The target is DNA polymerase III subunit psi from Vibrio: MSQSFGSYLHEMGIQPWELIHPERMLGVQSAKLELPQKCCLLLVTDKALRDADLSFFERILATFDVTLDQVCRVTPDNFVLVELSTIEWVWFAGCSAQQHNLSKQLISPYVEEINGNTQHRRELWQQICAYRGQQ

The starting binder is a nanobody (VHH), numbered sequentially along the chain: QVQLVESGGGLVQPGGSLRLSCVDSRSISESDYANWYRQAPGKERELVAALDPDGIANYADSVKGRFTISRDNAKNTVYLQMRDLKPEDTAVYYCNLMDVDDMDPSPWGQGTQVTVSS

In silico complex, binder last:
């Protein structure tokens, strides 16, 4: 999974399922796209995660008991197209938060900017620590 | 292996005070967040107090004005001063540290029991 995570993000950051051109669905009776059942965290960002940041990203996820294979990425523009029924966490990285009904939300700069900046890591941890210990 | 040891709990009457301590076998760095959590029987563990590396503290609404988190890096110790204790403060209290440079939280310790009863 860690070696293949960069491949998942290669296709416009929609992993492990493929939603590459959601706009082509406009001519069909529209329904929101379902994510795989194992997906519990939706990463909303318009930058692909760099391979150099994968181990750092995994360490963050581990602080709240999430693994890489439970993460799906969507761009901010496509967030409205995705069904959130399997999602526990939404993470807006490098973009403004959008409306949703999920109880667990993280807001940060781009993942690469967190990796290079201690203050950004502190601000992210402050959000995470409020949720730790919850089921 | 990082191991945190919580202490200072006990049985106290309503309105009483306790000071909890948390000692790390390693040096506590100024970059670490320090947190106190508590867990009452049958409830989820909840954050009670957090102290960031710059000394800014945040508290749960239920303890604001009564609890104070602090640390003494020379002693590798984090404190939770509890005043005006109430029966609803009865819980096992846990401390936890986070090394923000590595995003590496300490494992949970055994905690220290606080019991507030008349």
């Amino acid at each position: 999974m860690s070696q293949s995570f960069g491949s998942y993000l290669h296709e416009m950051g929609i992993q492990p399922w493929e939603l590459i051109h959601p706009e082509r669905m406009l001519g069909v009776q529209s329904a929101k796209l379902e994510l795989p059942q194992k997906c519990c965290l939706l990463l909303v960002t318009d930058k692909a995660l760099r391979d150099a940041d994968l181990s750092f990203f995994e360490r963050i996820l581990a602080t709240f008991d999430v693994t890489l294979d439970q993460v799906c990425r969507v761009t901010p523009d496509n967030f409205v197209l995705v069904e959130l029924s399997t999602i526990e966490w939404v993470w807006f990285a490098g973009c403004s938060a959008q409306q949703h009904n999920l109880s667990k939300q993280l807001i940060s700069p781009y993942v690469e900017e967190i990796n290079g900046n201690t203050q950004h890591r502190r601000e992210l941890w402050q959000q995470i620590c409020a949720y730790r210990g919850q089921q | 292996q990082v191991q945190l040891v919580e202490s200072g709990g006990g049985l106290v009457q309503p309105g009483g005070s306790l000071r909890l301590s948390c000692v790390d076998s390693r040096s506590i760095s100024e970059s670490d967040y320090a947190n106190w959590y508590r867990q009452a029987p049958g409830k989820e563990r909840e954050l009670v107090a957090a102290l960031d590396p710059d000394g800014i503290a945040n508290y749960a609404d239920s303890v604001k004005g009564r609890f104070t988190i602090s640390r003494d890096n020379a002693k590798n110790t984090v404190y939770l001063q509890m005043r005006d204790l109430k029966p609803e403060d009865t819980a096992v209290y846990y401390c936890n540290l986070m090394d923000v440079d590595d995003m590496d939280p300490s494992p949970w310790g055994q905690g220290t029991q606080v019991t507030v009863s008349s």

All structures and binding outcomes here come from computation, and none is measured.

Following V100I/D102T, the complex shows impaired predicted binding relative to the parent, which is the starting nanobody. Both mutations lie in CDR3. In the parent, Val100 rests against target Arg122 and hydrogen-bonds through its backbone to target Arg121, while the backbone of Asp102 bonds to target Arg59. The candidate cannot be placed reliably, so its contacts are unknown. Losing a negative charge near these arginines may be costly, but the pair does not separate the two effects.

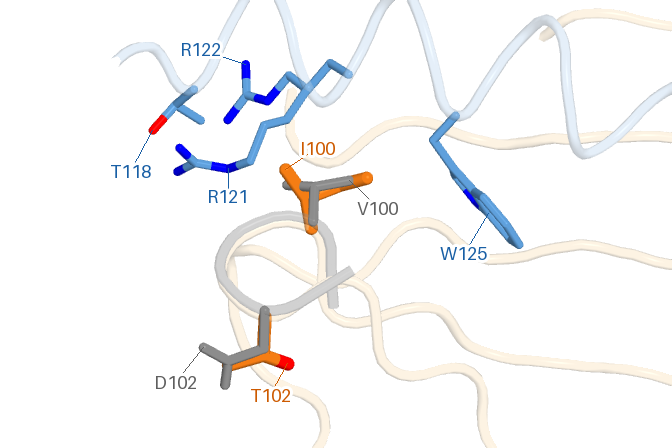
V100I/D102T beside target Thr118, Arg121, Arg122 and Trp125, with old side chains in gray, new ones in orange and target residues in blue. Here and below, any dashes link polar atoms that lie close in one sampled model; the text counts only contacts that most of the models share.

As long as N96Y/V100K is included, the binder is expected to underperform the parent. Asn96, in the binder's CDR3, hydrogen-bonds to target Arg132, and tyrosine may be too large to preserve that geometry. Lysine at 100 puts a positive charge where valine lay against target Arg122. Either could hurt, but the model gives no dependable arrangement to check, and both are dropped.

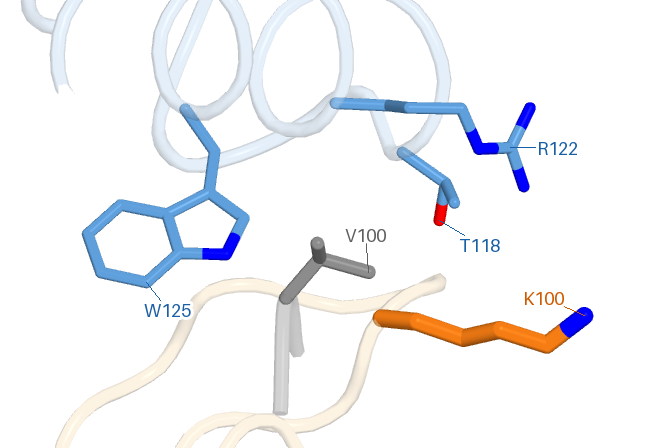
V100K with target Thr118, Arg122 and Trp125.

The model says V100I/D104R strengthens the interface with the target. Binder Ile100 keeps the backbone bond to target Arg121 and extends its side-chain contact from Arg122 to Arg121 and Trp125. An extra carbon suits a surface made of arginine stems and an indole ring. Binder Asp104 had no consistent partner, and Arg104 sits near target Arg59, a pairing of like charges that does not explain a gain. Framework Glu44 also picks up a hydrogen bond to the backbone of target Gln135. Neither mutation can take the credit alone, and this candidate becomes the parent.

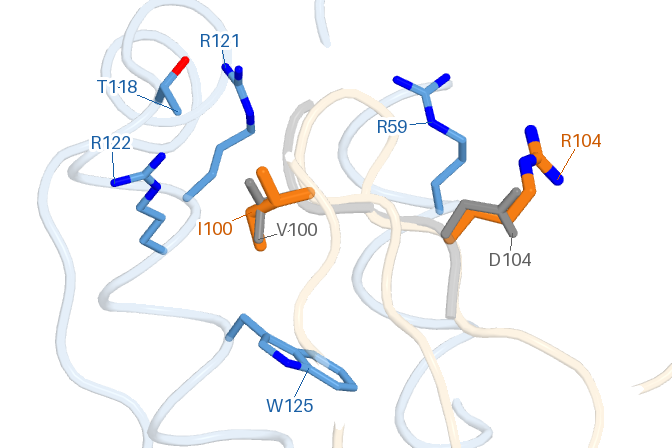
V100I/D104R with target Arg59, Thr118, Arg121, Arg122 and Trp125.

Carrying D101F/D102P, the binder is predicted to bind the target far less readily. Phenylalanine removes the carboxylate with which binder Asp101 forms a salt bridge to target Arg121. Proline restricts the loop at 102, where the backbone bonds to target Arg59. No trustworthy complex emerges, so the explanation is an inference: the loop loses two neighboring acids and some freedom while facing a basic surface.

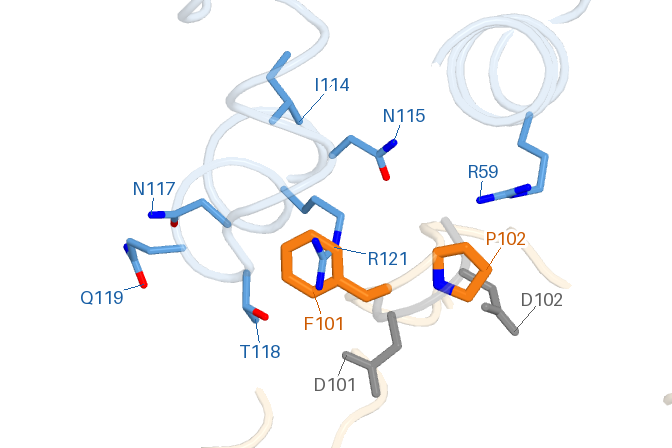
D101F/D102P laid onto the parent's pose, near target Arg59, Thr118 and Arg121.

Following N35R, the complex shows severely impaired predicted binding. Asn35, in the binder's CDR1, only grazes target Trp125 and Cys129, yet with arginine there the model finds no convincing placement. A long, charged side chain may simply not fit between the nanobody and this helix. A position with little contact does not necessarily have room to spare.

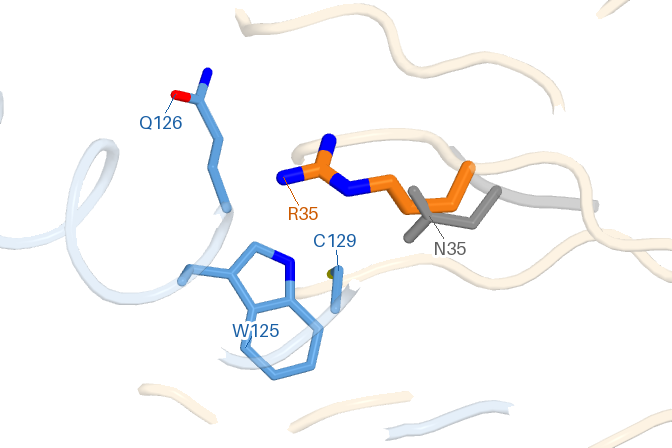
N35R with target Trp125, Gln126 and Cys129.

With M103F included, the binder is expected to outbind the parent. Met103, in CDR3, already reaches into a largely hydrophobic pocket between target helices, touching Phe56, Ile60, Arg121 and Trp125. Phenylalanine retains all of these and adds target Thr63, Leu124 and Ile128. The broad, rigid ring appears to fill the pocket more completely than the slim methionine chain. Here a single mutation accounts for the gain, and it is carried forward.

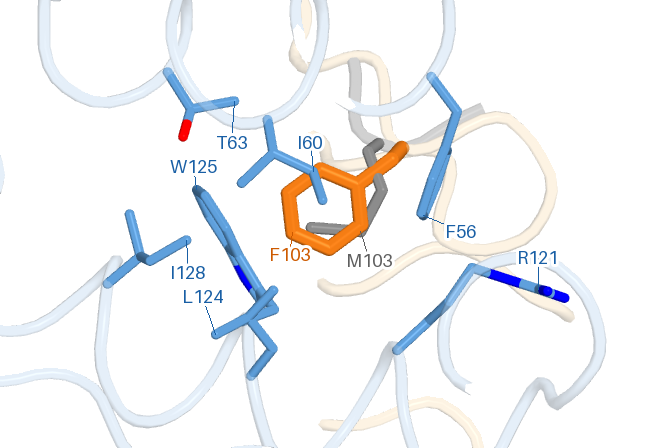
M103F among target Phe56, Ile60, Thr63, Arg121, Leu124, Trp125 and Ile128.

The model says Y33M/I100D greatly weakens the interface. In the parent, CDR1 Tyr33 lies against target Arg122, Trp125 and Gln126 and hydrogen-bonds to Gln126, while binder Ile100 covers the adjoining surface. Methionine lacks both the ring and the hydroxyl, and aspartate replaces a nonpolar contact with a charge. The candidate has no reliable placement, and the blame cannot be divided. An acid might seem a natural match for the nearby arginines, but it does not rescue this pair.

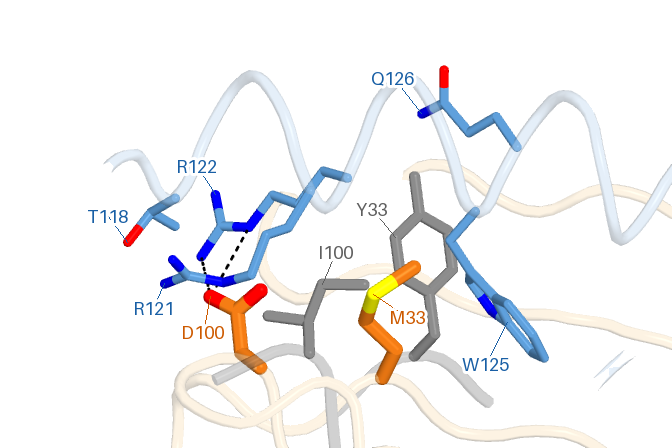
Y33M/I100D with target Thr118, Arg121, Arg122, Trp125 and Gln126.

Given D101V, the binder now engages the target less readily in the prediction. Binder Val101 makes a backbone hydrogen bond to target Arg121, but the salt bridge from Asp101 is gone. As this is the only mutation, it suggests that the charged side chain supplies something a backbone bond cannot replace. The parent keeps Asp101.

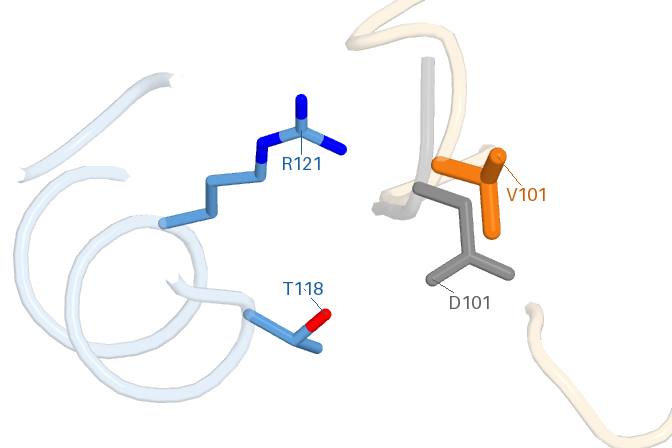
D101V with target Thr118 and Arg121.

Following D101Y/F103Y, predicted binding is strongly impaired. Binder Tyr101 gives up the salt bridge and only brushes target Arg59, Thr118 and Arg121. Binder Tyr103 stays in the pocket, touches target Arg59 and hydrogen-bonds to the backbone of target Arg121, but loses Leu124 and Ile128. Contact with target Arg122 also passes from Pro53 to Asp52 in the binder's CDR2. The new hydrogen bond seems poor compensation for a lost charge pair and less hydrophobic contact, although the share of each mutation is unknown.

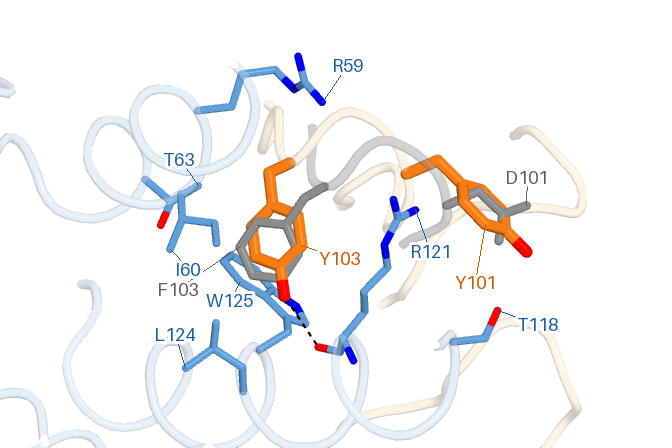
D101Y/F103Y with target Arg59, Ile60, Thr63, Thr118, Arg121, Leu124 and Trp125.

As long as D101E/P105L is present, the binder is predicted to outbind the parent. Binder Glu101 preserves the salt bridge to target Arg121 and bonds to it through the backbone as well. It also touches and hydrogen-bonds to target Thr118, plausibly because of its longer reach. Binder Leu105 keeps the proline's contact with target Thr63 but leaves Arg132.

The nanobody also shifts on the target. Its Asn35 settles against target Trp125, and its Tyr37 trades a hydrogen bond to the backbone of target Cys129 for one to the backbone of Thr63. Binder Tyr33 loses its contact with target Arg122 and its bond to Gln126, and binder Glu44 approaches the similarly charged target Asp65. The gain belongs to the pair and the rearrangement together, and this candidate is the new parent.

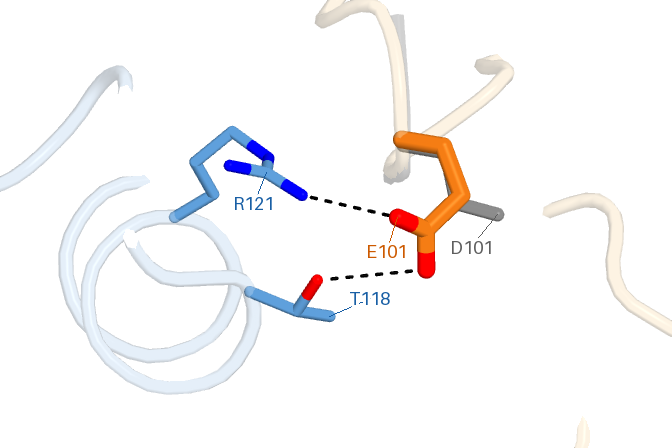
D101E with target Thr118 and Arg121.

The model says N58K/D102T weakens the interface. Asn58, in the binder's CDR2, touches target Cys129, whereas lysine finds no stable partner. Binder Thr102 keeps the backbone bond to target Arg59 but cannot form the salt bridge that Asp102 makes in this parent. The nanobody moves again: its Tyr33 regains target Arg122 and its Leu105 meets Trp125, while its Asn35 leaves Trp125 and its Tyr37 loses the bond to Thr63. Each mutation removes an interaction, and neither is kept.

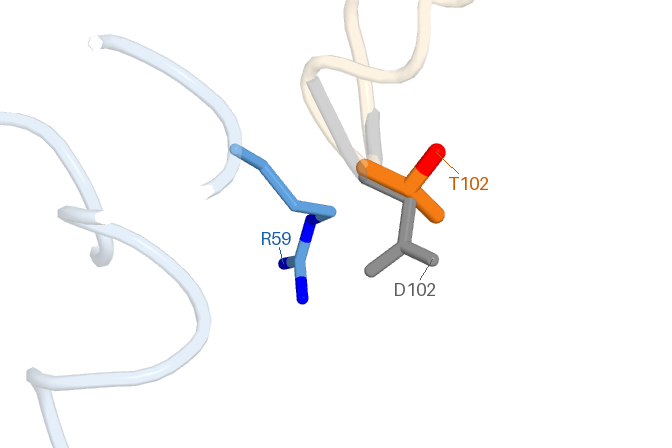
D102T, from the N58K/D102T candidate, with target Arg59.

With D102T alone, the binder is modelled to bind the target much less readily. The backbone bond to target Arg59 again survives while the salt bridge disappears, and framework Glu44 and Arg45 lose their hold on target Asp65. This isolates the cost of replacing Asp102 and points to its charge as the likely reason. The contacts do not explain why the loss is larger than when N58K accompanies it.

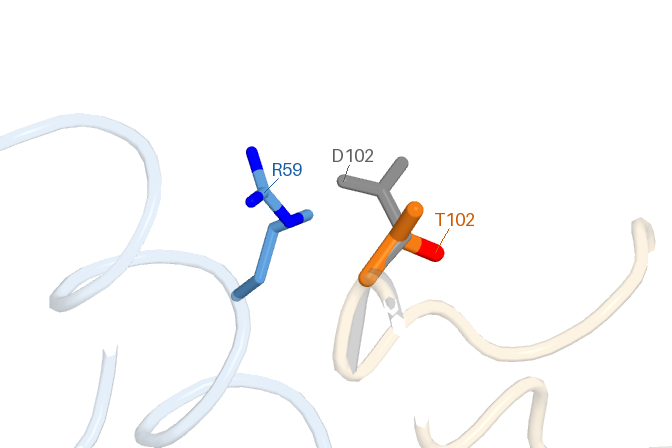
D102T with target Arg59.

Following F103L, the complex shows sharply impaired predicted binding. The parent's Phe103 spans the pocket from target Phe56 and Ile60 to Leu124, Trp125 and Ile128, and with leucine the model no longer settles on a credible complex. Leucine is hydrophobic too, but it is shorter and branched, which suggests that reach and shape matter here as well as nonpolar character.

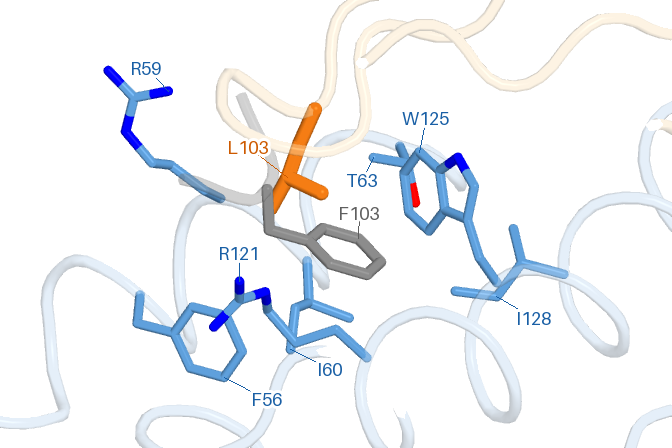
F103L with target Phe56, Arg59, Ile60, Thr63, Arg121, Trp125 and Ile128.

As long as E101T is included, the binder is expected to fall behind the parent. Binder Thr101 makes only a glancing contact with target Arg121, losing the salt bridge and the hydrogen bonds to Arg121 and Thr118. The framework contacts from Glu44 and Arg45 to target Asp65 also lapse. A short, neutral polar side chain apparently cannot stand in for the acid, in line with the earlier valine result.

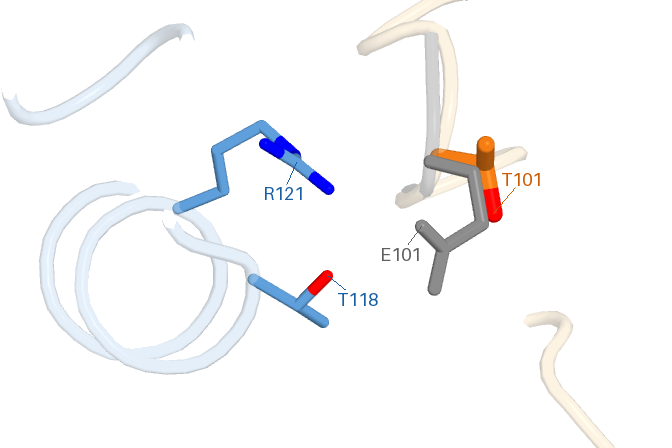
E101T with target Thr118 and Arg121.

The model says F103M, which restores the starting residue, weakens the interface. Binder Met103 touches target Phe56, Ile60 and Arg121 but gives up Thr63, Leu124, Trp125 and Ile128. Elsewhere, binder Tyr33 meets target Arg122, Leu105 meets target Trp125, and framework Leu47 forms a backbone bond with target Arg132, while the binder's Asn35 and Tyr37 lose their links to target Trp125 and Thr63. Methionine costs less than leucine, perhaps because its longer, flexible chain adapts to part of the pocket. Phenylalanine stays.

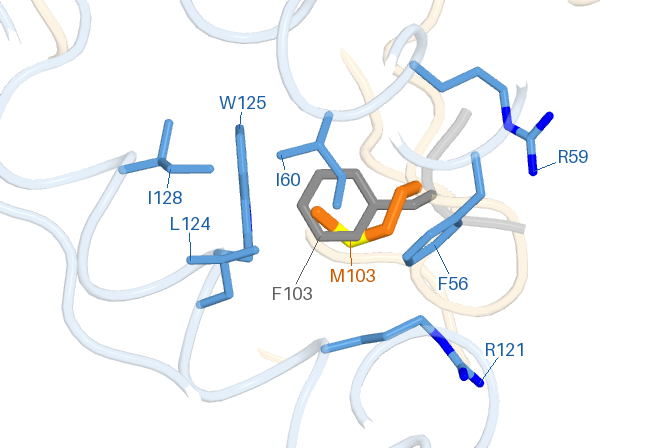
F103M with target Phe56, Arg59, Ile60, Arg121, Leu124, Trp125 and Ile128.

Bearing F103A, the binder is predicted to bind the target far less readily. Alanine cuts the ring back to a methyl group, and the model cannot position the candidate with any assurance. The pocket lined by target Phe56, Ile60, Leu124 and Trp125 would presumably be left mostly empty, consistent with this side chain acting as an anchor.

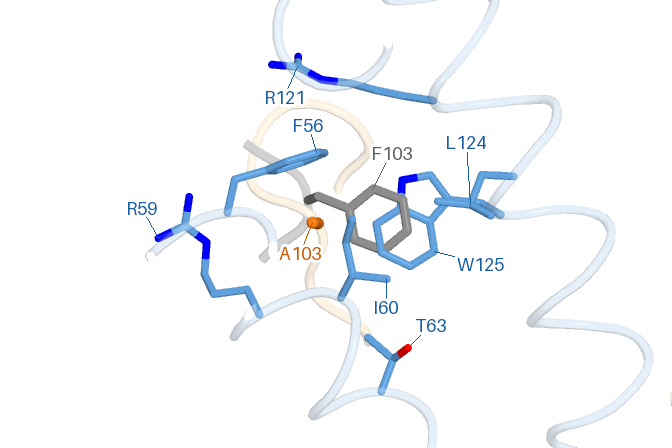
F103A with target Phe56, Arg59, Ile60, Thr63, Arg121, Leu124 and Trp125.

The best design overall carries V100I/D101E/M103F/D104R/P105L, all in CDR3. Its predicted binding is far better than that of the starting nanobody, although the modelled interface is only moderately confident.

Its sequence is: QVQLVESGGGLVQPGGSLRLSCVDSRSISESDYANWYRQAPGKERELVAALDPDGIANYADSVKGRFTISRDNAKNTVYLQMRDLKPEDTAVYYCNLMDIEDFRLSPWGQGTQVTVSS

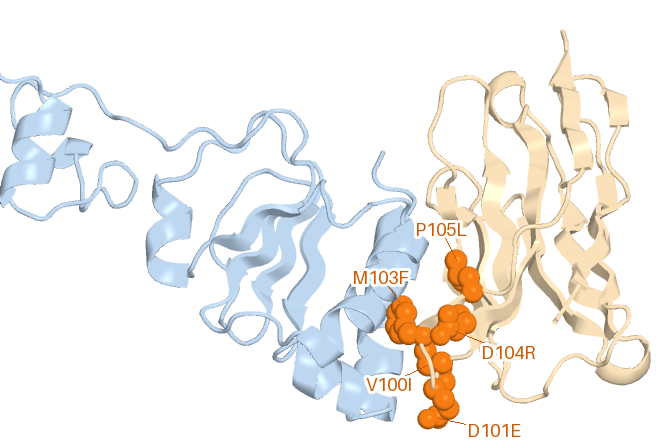
The final complex, with the target in pale blue, the binder in pale orange and the side chains that differ from the start as orange spheres.

The predictions favor a binder that fills this target's hydrophobic pocket and pairs acids with the arginines beside it. At binder position 103, phenylalanine fits best among the residues tried, reaching target Phe56, Ile60, Thr63, Leu124, Trp125 and Ile128. Methionine does worse, leucine and alanine far worse, and tyrosine appears only in a poorly performing pair. Position 101 favors an acid facing target Arg121, with glutamate also reaching Thr118, and position 102 favors aspartate facing target Arg59. Backbone hydrogen bonds do not appear to make up for either salt bridge.

At binder position 100, the favored designs place a branched nonpolar side chain against target Arg121, Arg122 and Trp125, and both candidates with a charge there lose ground, though each carries a second mutation. Binder Tyr33, Asn35, Leu47 and Met98 also surround target Trp125, and arginine at 35 is best avoided. Ile100, Glu101, Arg104 and Leu105 all enter the binder in pairs, so their separate benefits remain unproven, especially for Arg104, which sits beside a like charge. The best-supported choice in these predictions is to keep the aromatic anchor at 103 together with the two acids before it.